User: How can a small helical binder grip a surface that mixes oily and aromatic side chains with polar and charged ones? My target is a bacterial DUF2960 domain-containing protein, and the binder has 72 residues.

Target sequence: MAFKITYTYGKKTKEIGYANDKFNSIYDAIAAAEGINLASFHAMEEQLAQVCRRDKKSVKDYRENYFKELGFSNIVIERDAKE

Starting binder: SLELLKELIEIIKKMRKVIKEGGSEEEMLSLLRQAQVVVEKIRDAGDGEEEVRKLIKEIVDAAVKFPVKNNN

Co-folded model of the target and the binder:
Amino acid sequence: MAFKITYTYGKKTKEIGYANDKFNSIYDAIAAAEGINLASFHAMEEQLAQVCRRDKKSVKDYRENYFKELGFSNIVIERDAKE
Amino acid sequence: SLELLKELIEIIKKMRKVIKEGGSEEEMLSLLRQAQVVVEKIRDAGDGEEEVRKLIKEIVDAAVKFPVKNNN
Repeated sequence: MAFKITYTYGKKTKEIGYANDKFNSIYDAIAAAEGINLASFHAMEEQLAQVCRRDKKSVKDYRENYFKELGFSNIVIERDAKE
Repeated sequence: SLELLKELIEIIKKMRKVIKEGGSEEEMLSLLRQAQVVVEKIRDAGDGEEEVRKLIKEIVDAAVKFPVKNNN
């Protein structure tokens, strides 16, 4: 399944292709595009997911707020058009 | 479960101290592990869910702000 991601970073809006078999999440893809290391993000996310247990909203909020603090905004993912 | 909520508040205070004093990622991860244990006990007790939800938001806020404060 193929997607495209549109995001803003450093006052510039970019669009990249995203394939599920290359990256585990959209956040991994846009960080890789900008050369950002996510080791600390993943370590904290893993522990936070256990703190939140089944509270998907809290983990989603962490991911969104973390990337906002890095300088990302307007992150949109769309499937590539196929019938 | 009031006692457990007080434990969680103390953990949040320690997280905020780590951020302000420039503590290590290891210290934050340890505090998150402690928070996990307390949150699980509160949820198993079946009360205090609304207050836990509010405190989880504070934990998330601290986790987001730690890398920013301690950016190299």

Reply: It has to cover the nonpolar groups without stranding charges away from water. Every structure and binding outcome here is computed rather than measured. At the start, binder helix 2 lies along the target from Ser40 to Arg53, passing Met44, Gln47 and Val51, while helix 3 meets target Met44, Tyr62, Asn65, Tyr66 and Glu69.

User: The first candidate changes binder isoleucine 56 to glutamate and proline 67 to tryptophan. What happens?

Reply: Predicted affinity falls sharply. In helix 3, Ile56 originally grazes target Val51, Cys52 and Ser58, and Pro67 rests on target Tyr66. The candidate has no reliable bound arrangement. A charge in partly nonpolar surroundings could be responsible, as could the bulky new ring.

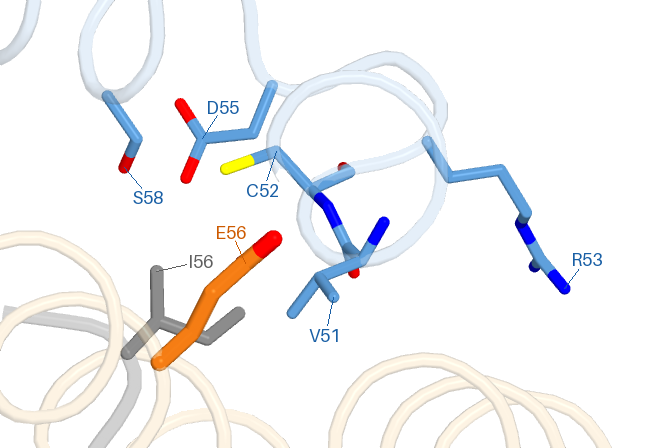
Isoleucine 56 to glutamate is overlaid on the earlier pose near target Val51, Cys52 and Ser58, with the old side chain gray, the new one orange and target residues blue. Throughout, dashed lines are the polar contacts of just the one model drawn; only those that persist from model to model count as bonds in the text.

User: What about leucine 32 to methionine with alanine 35 to leucine?

Reply: The modelled interface deteriorates relative to the start. In helix 2, Leu32 touches target Gln47, while methionine also reaches Met44 and Leu48. Leu35 meets target Val51, where alanine has no steady partner. However, binder Arg33 and Phe66 lose their contacts, so the added bulk may disturb the neighbouring fit.

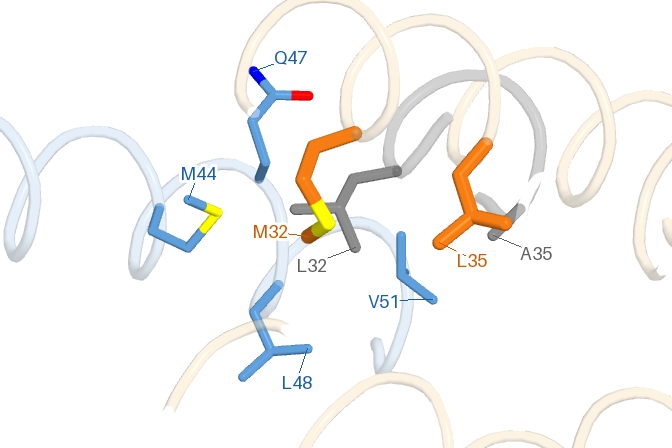
Leucine 32 to methionine and alanine 35 to leucine appear with target Met44, Gln47, Leu48 and Val51.

User: And arginine 43 to glutamate with isoleucine 59 to serine?

Reply: Computed binding goes down steeply. In the starting design, Arg43 of helix 2 hydrogen-bonds to the backbone of target Cys52, and Ile59 of helix 3 brushes target Leu48 and Val51. The candidate cannot be placed with confidence. Serine may remove nonpolar support for its helix, but this pair does not separate the two effects.

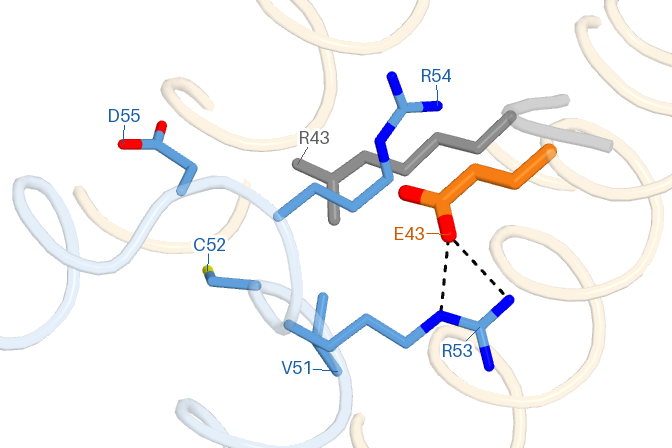
Arginine 43 to glutamate is shown beside target Cys52, Arg53 and Arg54.

User: What does arginine 43 to isoleucine do alone?

Reply: Predicted affinity is about the same, so the start remains the running best. The hydrogen bond to target Cys52 disappears, but so does a positive charge close to target Arg53, and isoleucine leans on target Arg54 instead. These changes may roughly cancel.

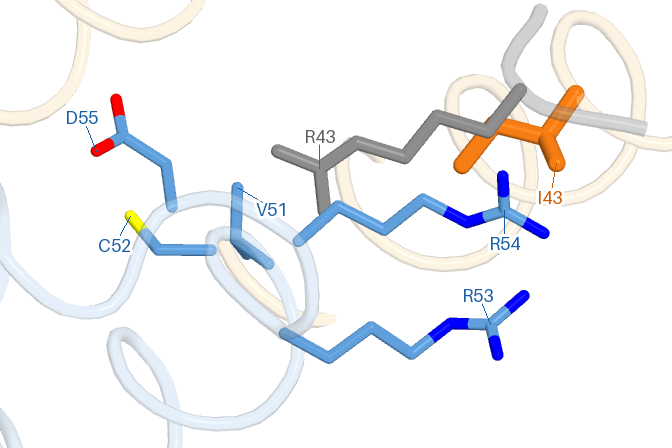
Arginine 43 to isoleucine is shown beside target Cys52, Arg53 and Arg54.

User: How does proline 67 to alanine fare?

Reply: Predicted affinity rises greatly, and this candidate becomes the running best. Alanine keeps proline's contact with target Tyr66, and binder Val68 now touches that residue too. Proline lacks the backbone hydrogen that helical bonding uses, so alanine probably lets the end of helix 3 settle better against the target.

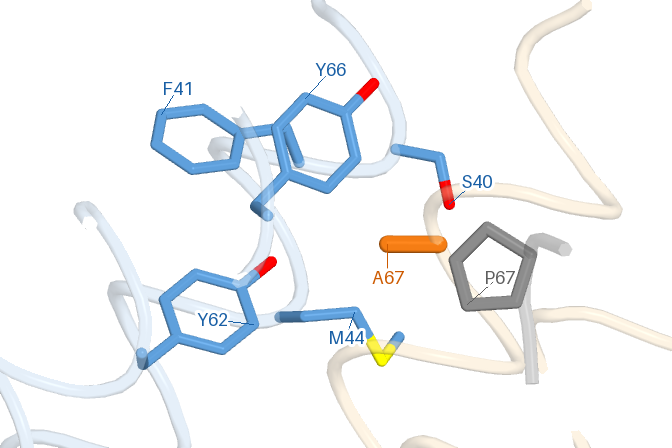
Proline 67 to alanine appears with target Phe41, Met44, Tyr62 and Tyr66.

User: With Ala67 carried forward, what about leucine 32 to valine?

Reply: This mutation is expected to reduce affinity. Valine keeps the contact with target Gln47 and adds Met44, but binder Phe66 loses its hold on that methionine. Valine is shorter and branches next to the backbone, which may suit this helical position less well.

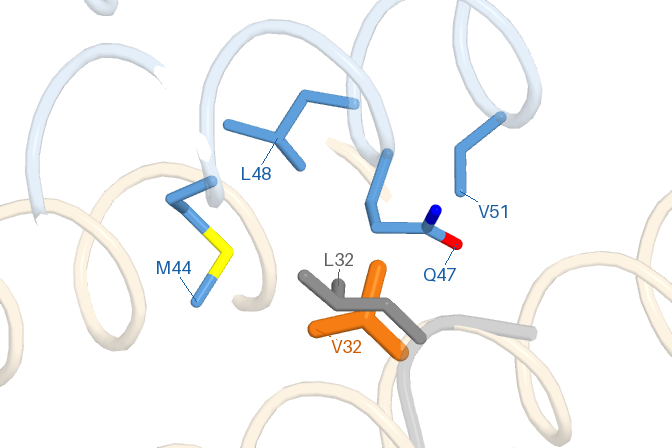
Leucine 32 to valine is drawn among target Met44, Gln47, Leu48 and Val51.

User: Suppose we change valine 60 to alanine and alanine 63 to threonine?

Reply: That candidate is expected to be a weaker binder. In helix 3, position 60 trades target Ser58 and Tyr62 for Leu48, while position 63 keeps target Tyr62 but trades Leu48 for Met44. Binder Glu25 also loses its hydrogen bond to target Ser40. Less cover for the tyrosine or a hydroxyl in a nonpolar patch could each contribute.

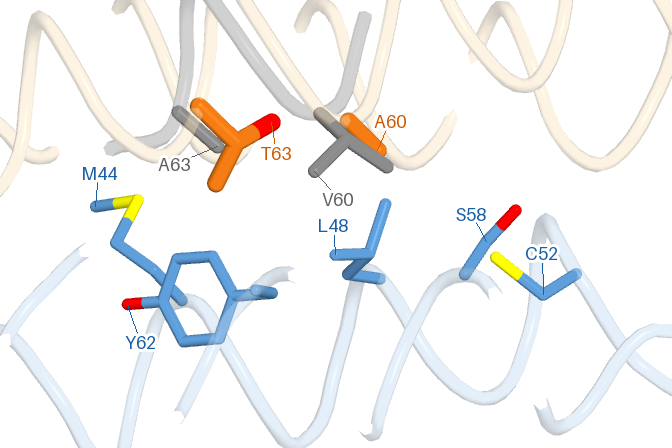
Valine 60 to alanine and alanine 63 to threonine appear with target Met44, Leu48, Ser58 and Tyr62.

User: What comes of leucine 32 to isoleucine?

Reply: Computed binding goes down. Both side chains touch target Gln47, although binder Glu25 gives up its hydrogen bond to target Ser40 and gains contact with Met44. Since the two isomers match in size, leucine's shape or its greater preference for helices seems to matter.

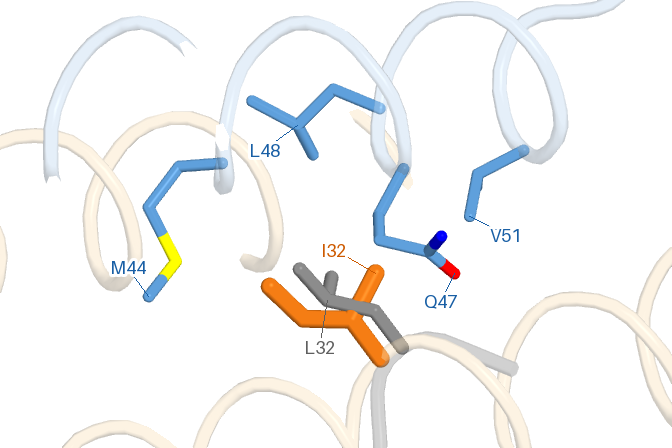
Leucine 32 to isoleucine is drawn among target Met44, Gln47, Leu48 and Val51.

User: And aspartate 44 to tryptophan together with valine 60 to tryptophan?

Reply: The modelled interface deteriorates severely. In the running best, Asp44 of helix 2 has no steady partner, while Val60 nestles against target Ser58 and Tyr62. No dependable complex emerges with both tryptophans. Crowding at position 60 is plausible, though the other mutation may contribute.

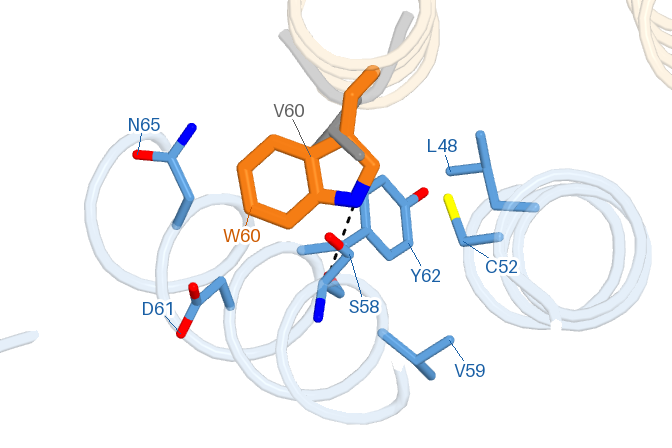
Valine 60 to tryptophan is shown near target Leu48, Ser58 and Tyr62.

User: What about glutamate 49 to asparagine?

Reply: Computed binding is essentially unchanged, and the mutation is not kept. Neither side chain at this helix 3 position makes lasting contact with the target, which probably explains the indifference.

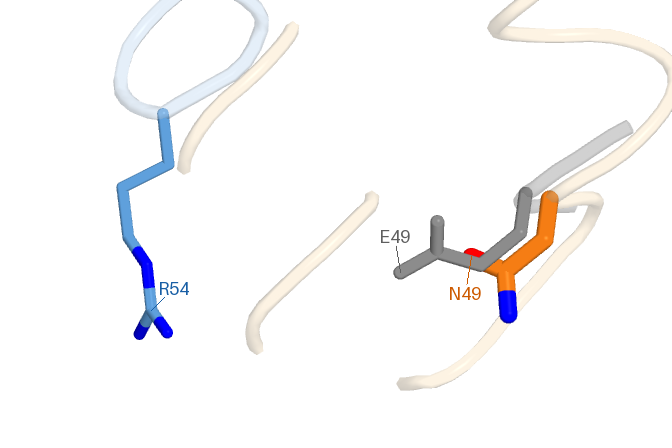
Glutamate 49 to asparagine is shown with target Arg54.

User: How about isoleucine 56 to leucine?

Reply: Predicted affinity holds about level, so isoleucine stays. It skims target Val51, Cys52, Asp55 and Ser58, whereas leucine settles against Cys52. Elsewhere, binder Leu32 gains target Val51 and binder Leu29 loses target Ala43. A similar nonpolar side chain appears acceptable here.

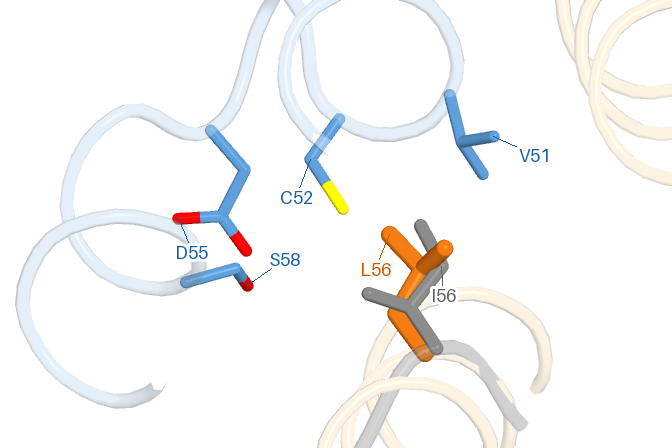
Isoleucine 56 to leucine appears with target Val51, Cys52, Asp55 and Ser58.

User: What follows from glutamine 36 to alanine and valine 64 to threonine?

Reply: Together they are expected to reduce affinity. In helix 2, Ala36 still touches target Gln50 and Val51 but cannot make glutamine's hydrogen bond to target Gln47. In helix 3, Thr64 keeps valine's contacts with target Tyr62 and Asn65 and adds Tyr66, while binder Ala63 slips off Tyr62. The lost bond or the added polarity may outweigh a new salt bridge between binder Glu40 and target Arg54.

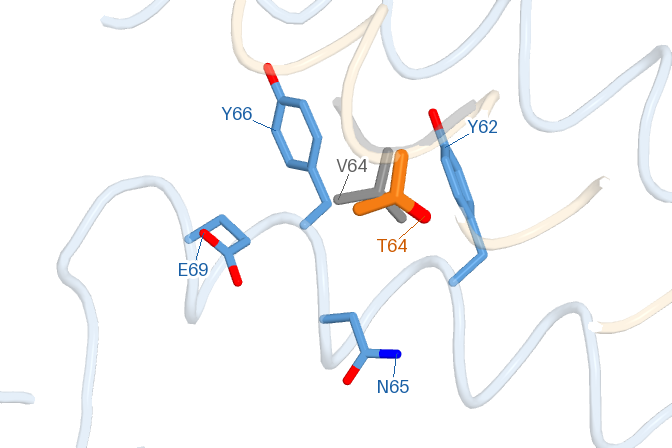
Valine 64 to threonine is drawn beside target Tyr62, Asn65, Tyr66 and Glu69.

User: And asparagine 72 to serine?

Reply: The modelled interface is neither better nor worse, and the running best stands. This residue ends the binder's tail, and neither version holds steadily to the target.

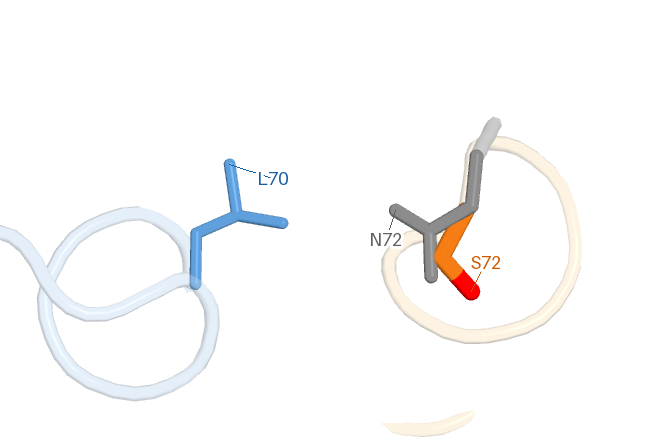
Asparagine 72 to serine is shown with target Leu70.

User: What happens with isoleucine 56 to aspartate and phenylalanine 66 to leucine?

Reply: This candidate is expected to be a far weaker binder. Beforehand, Ile56 lies lightly against a target patch that includes Val51 and Asp55, and Phe66 rests on target Met44. Afterwards, the binder's placement is uncertain. Both candidates with an acid at position 56 fare badly, suggesting that negative charge is unwelcome there, but each carries a second mutation.

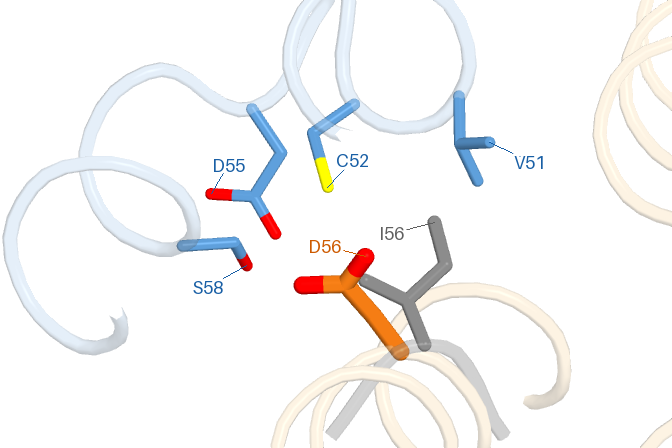
Isoleucine 56 to aspartate is overlaid on the earlier pose near target Val51, Cys52, Asp55 and Ser58.

User: How does glutamate 49 to proline with valine 64 to threonine compare?

Reply: Predicted affinity falls. Position 49 still has no steady partner. Thr64 again adds target Tyr66 to Tyr62 and Asn65, and binder Ala63 again loses target Tyr62. The repetition hints that threonine fits this aromatic patch less well than valine, although proline could also disturb helix 3.

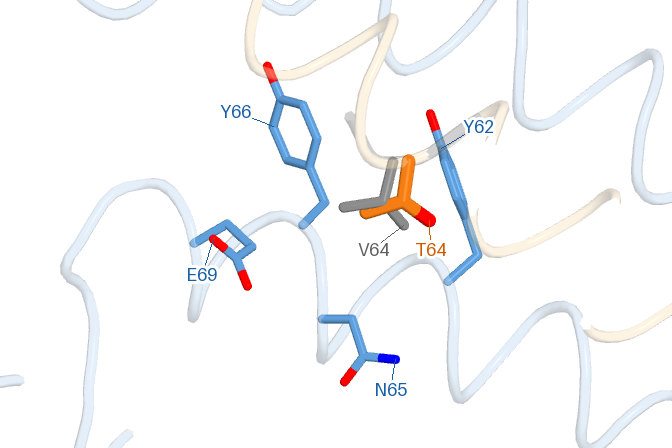
Valine 64 to threonine appears with target Tyr62, Asn65, Tyr66 and Glu69.

User: What about glutamate 25 to leucine and asparagine 71 to tyrosine?

Reply: Computed binding hardly moves, and neither mutation is kept. In helix 2, Leu25 touches target Ser40 and Met44 but lacks glutamate's hydrogen bond to Ser40. In the tail, Tyr71 lies against target Ile36 and Leu70, replacing asparagine's hydrogen bonds to the backbone of target Asn37 and Ser40. New nonpolar contact may offset the lost bonds.

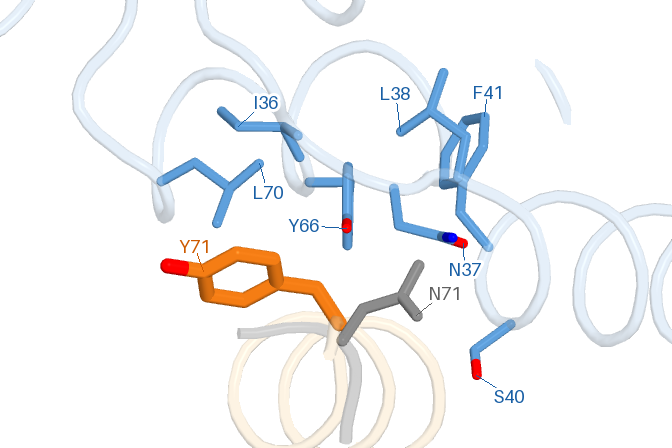
Asparagine 71 to tyrosine is drawn among target Ile36, Asn37, Ser40 and Leu70.

User: And arginine 43 to glutamate with asparagine 71 to serine?

Reply: The modelled interface improves, making this the running best. Arg43 only grazes the target around Arg53 and Arg54 in the preceding best, whereas Glu43 forms salt bridges with both. Binder Asp44 gains a salt bridge to target Arg53, which binder Glu40 now touches too. Ser71 exchanges asparagine's bonds to the target backbone for a hydrogen bond to target Tyr66.

Matching opposite charges is a plausible explanation, but neither mutation is tested alone. Glu43 also appears in the much poorer candidate with Ser59, which suggests that Ser59 or the different background matters there.

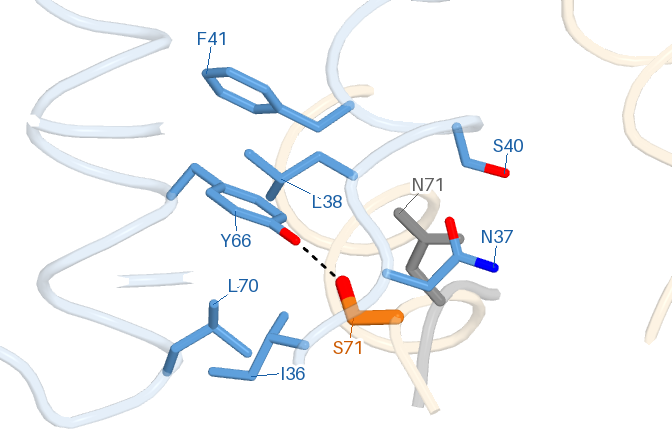
Asparagine 71 to serine is drawn among target Asn37, Ser40 and Tyr66.

User: Which design is best overall?

Reply: It is that candidate, which carries proline 67 to alanine, arginine 43 to glutamate and asparagine 71 to serine. It is expected to be a far stronger binder than the start, and its interface is modelled with confidence.

Final binder: SLELLKELIEIIKKMRKVIKEGGSEEEMLSLLRQAQVVVEKIEDAGDGEEEVRKLIKEIVDAAVKFAVKNSN

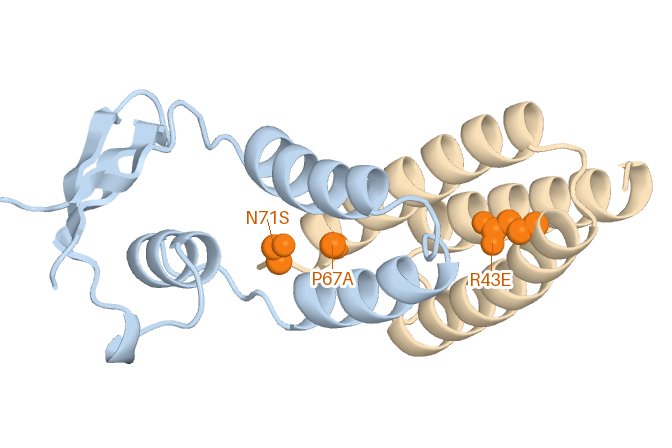
The whole final complex shows the target in pale blue and the binder in pale orange, with side chains that differ from the start as orange spheres.

User: What does this target want from a binder?

Reply: The predictions favor a closely fitted nonpolar centre. Binder Met28, Leu29, Leu32 and Phe66 cover the region of target Met44 and Gln47, while compact binder Val60, Ala63, Val64, Ala67 and Val68 cover target Tyr62 and Tyr66. The clearest single-mutation evidence supports alanine over proline at 67, and leucine over valine or isoleucine at 32.

Around that centre, the favored design is polar. Binder Glu43 and Asp44 pair with target Arg53 and Arg54, binder Gln36 lies against target Gln50 and Val51, and binder Glu25 and Ser71 hydrogen-bond to target Ser40 and Tyr66, respectively.

Less certainly, because the mutations come in pairs, the predictions argue against acids at binder position 56, polar residues at 59, 63 or 64, and much smaller or larger side chains at 60. They favor preserving the existing fit over simply reaching more target residues.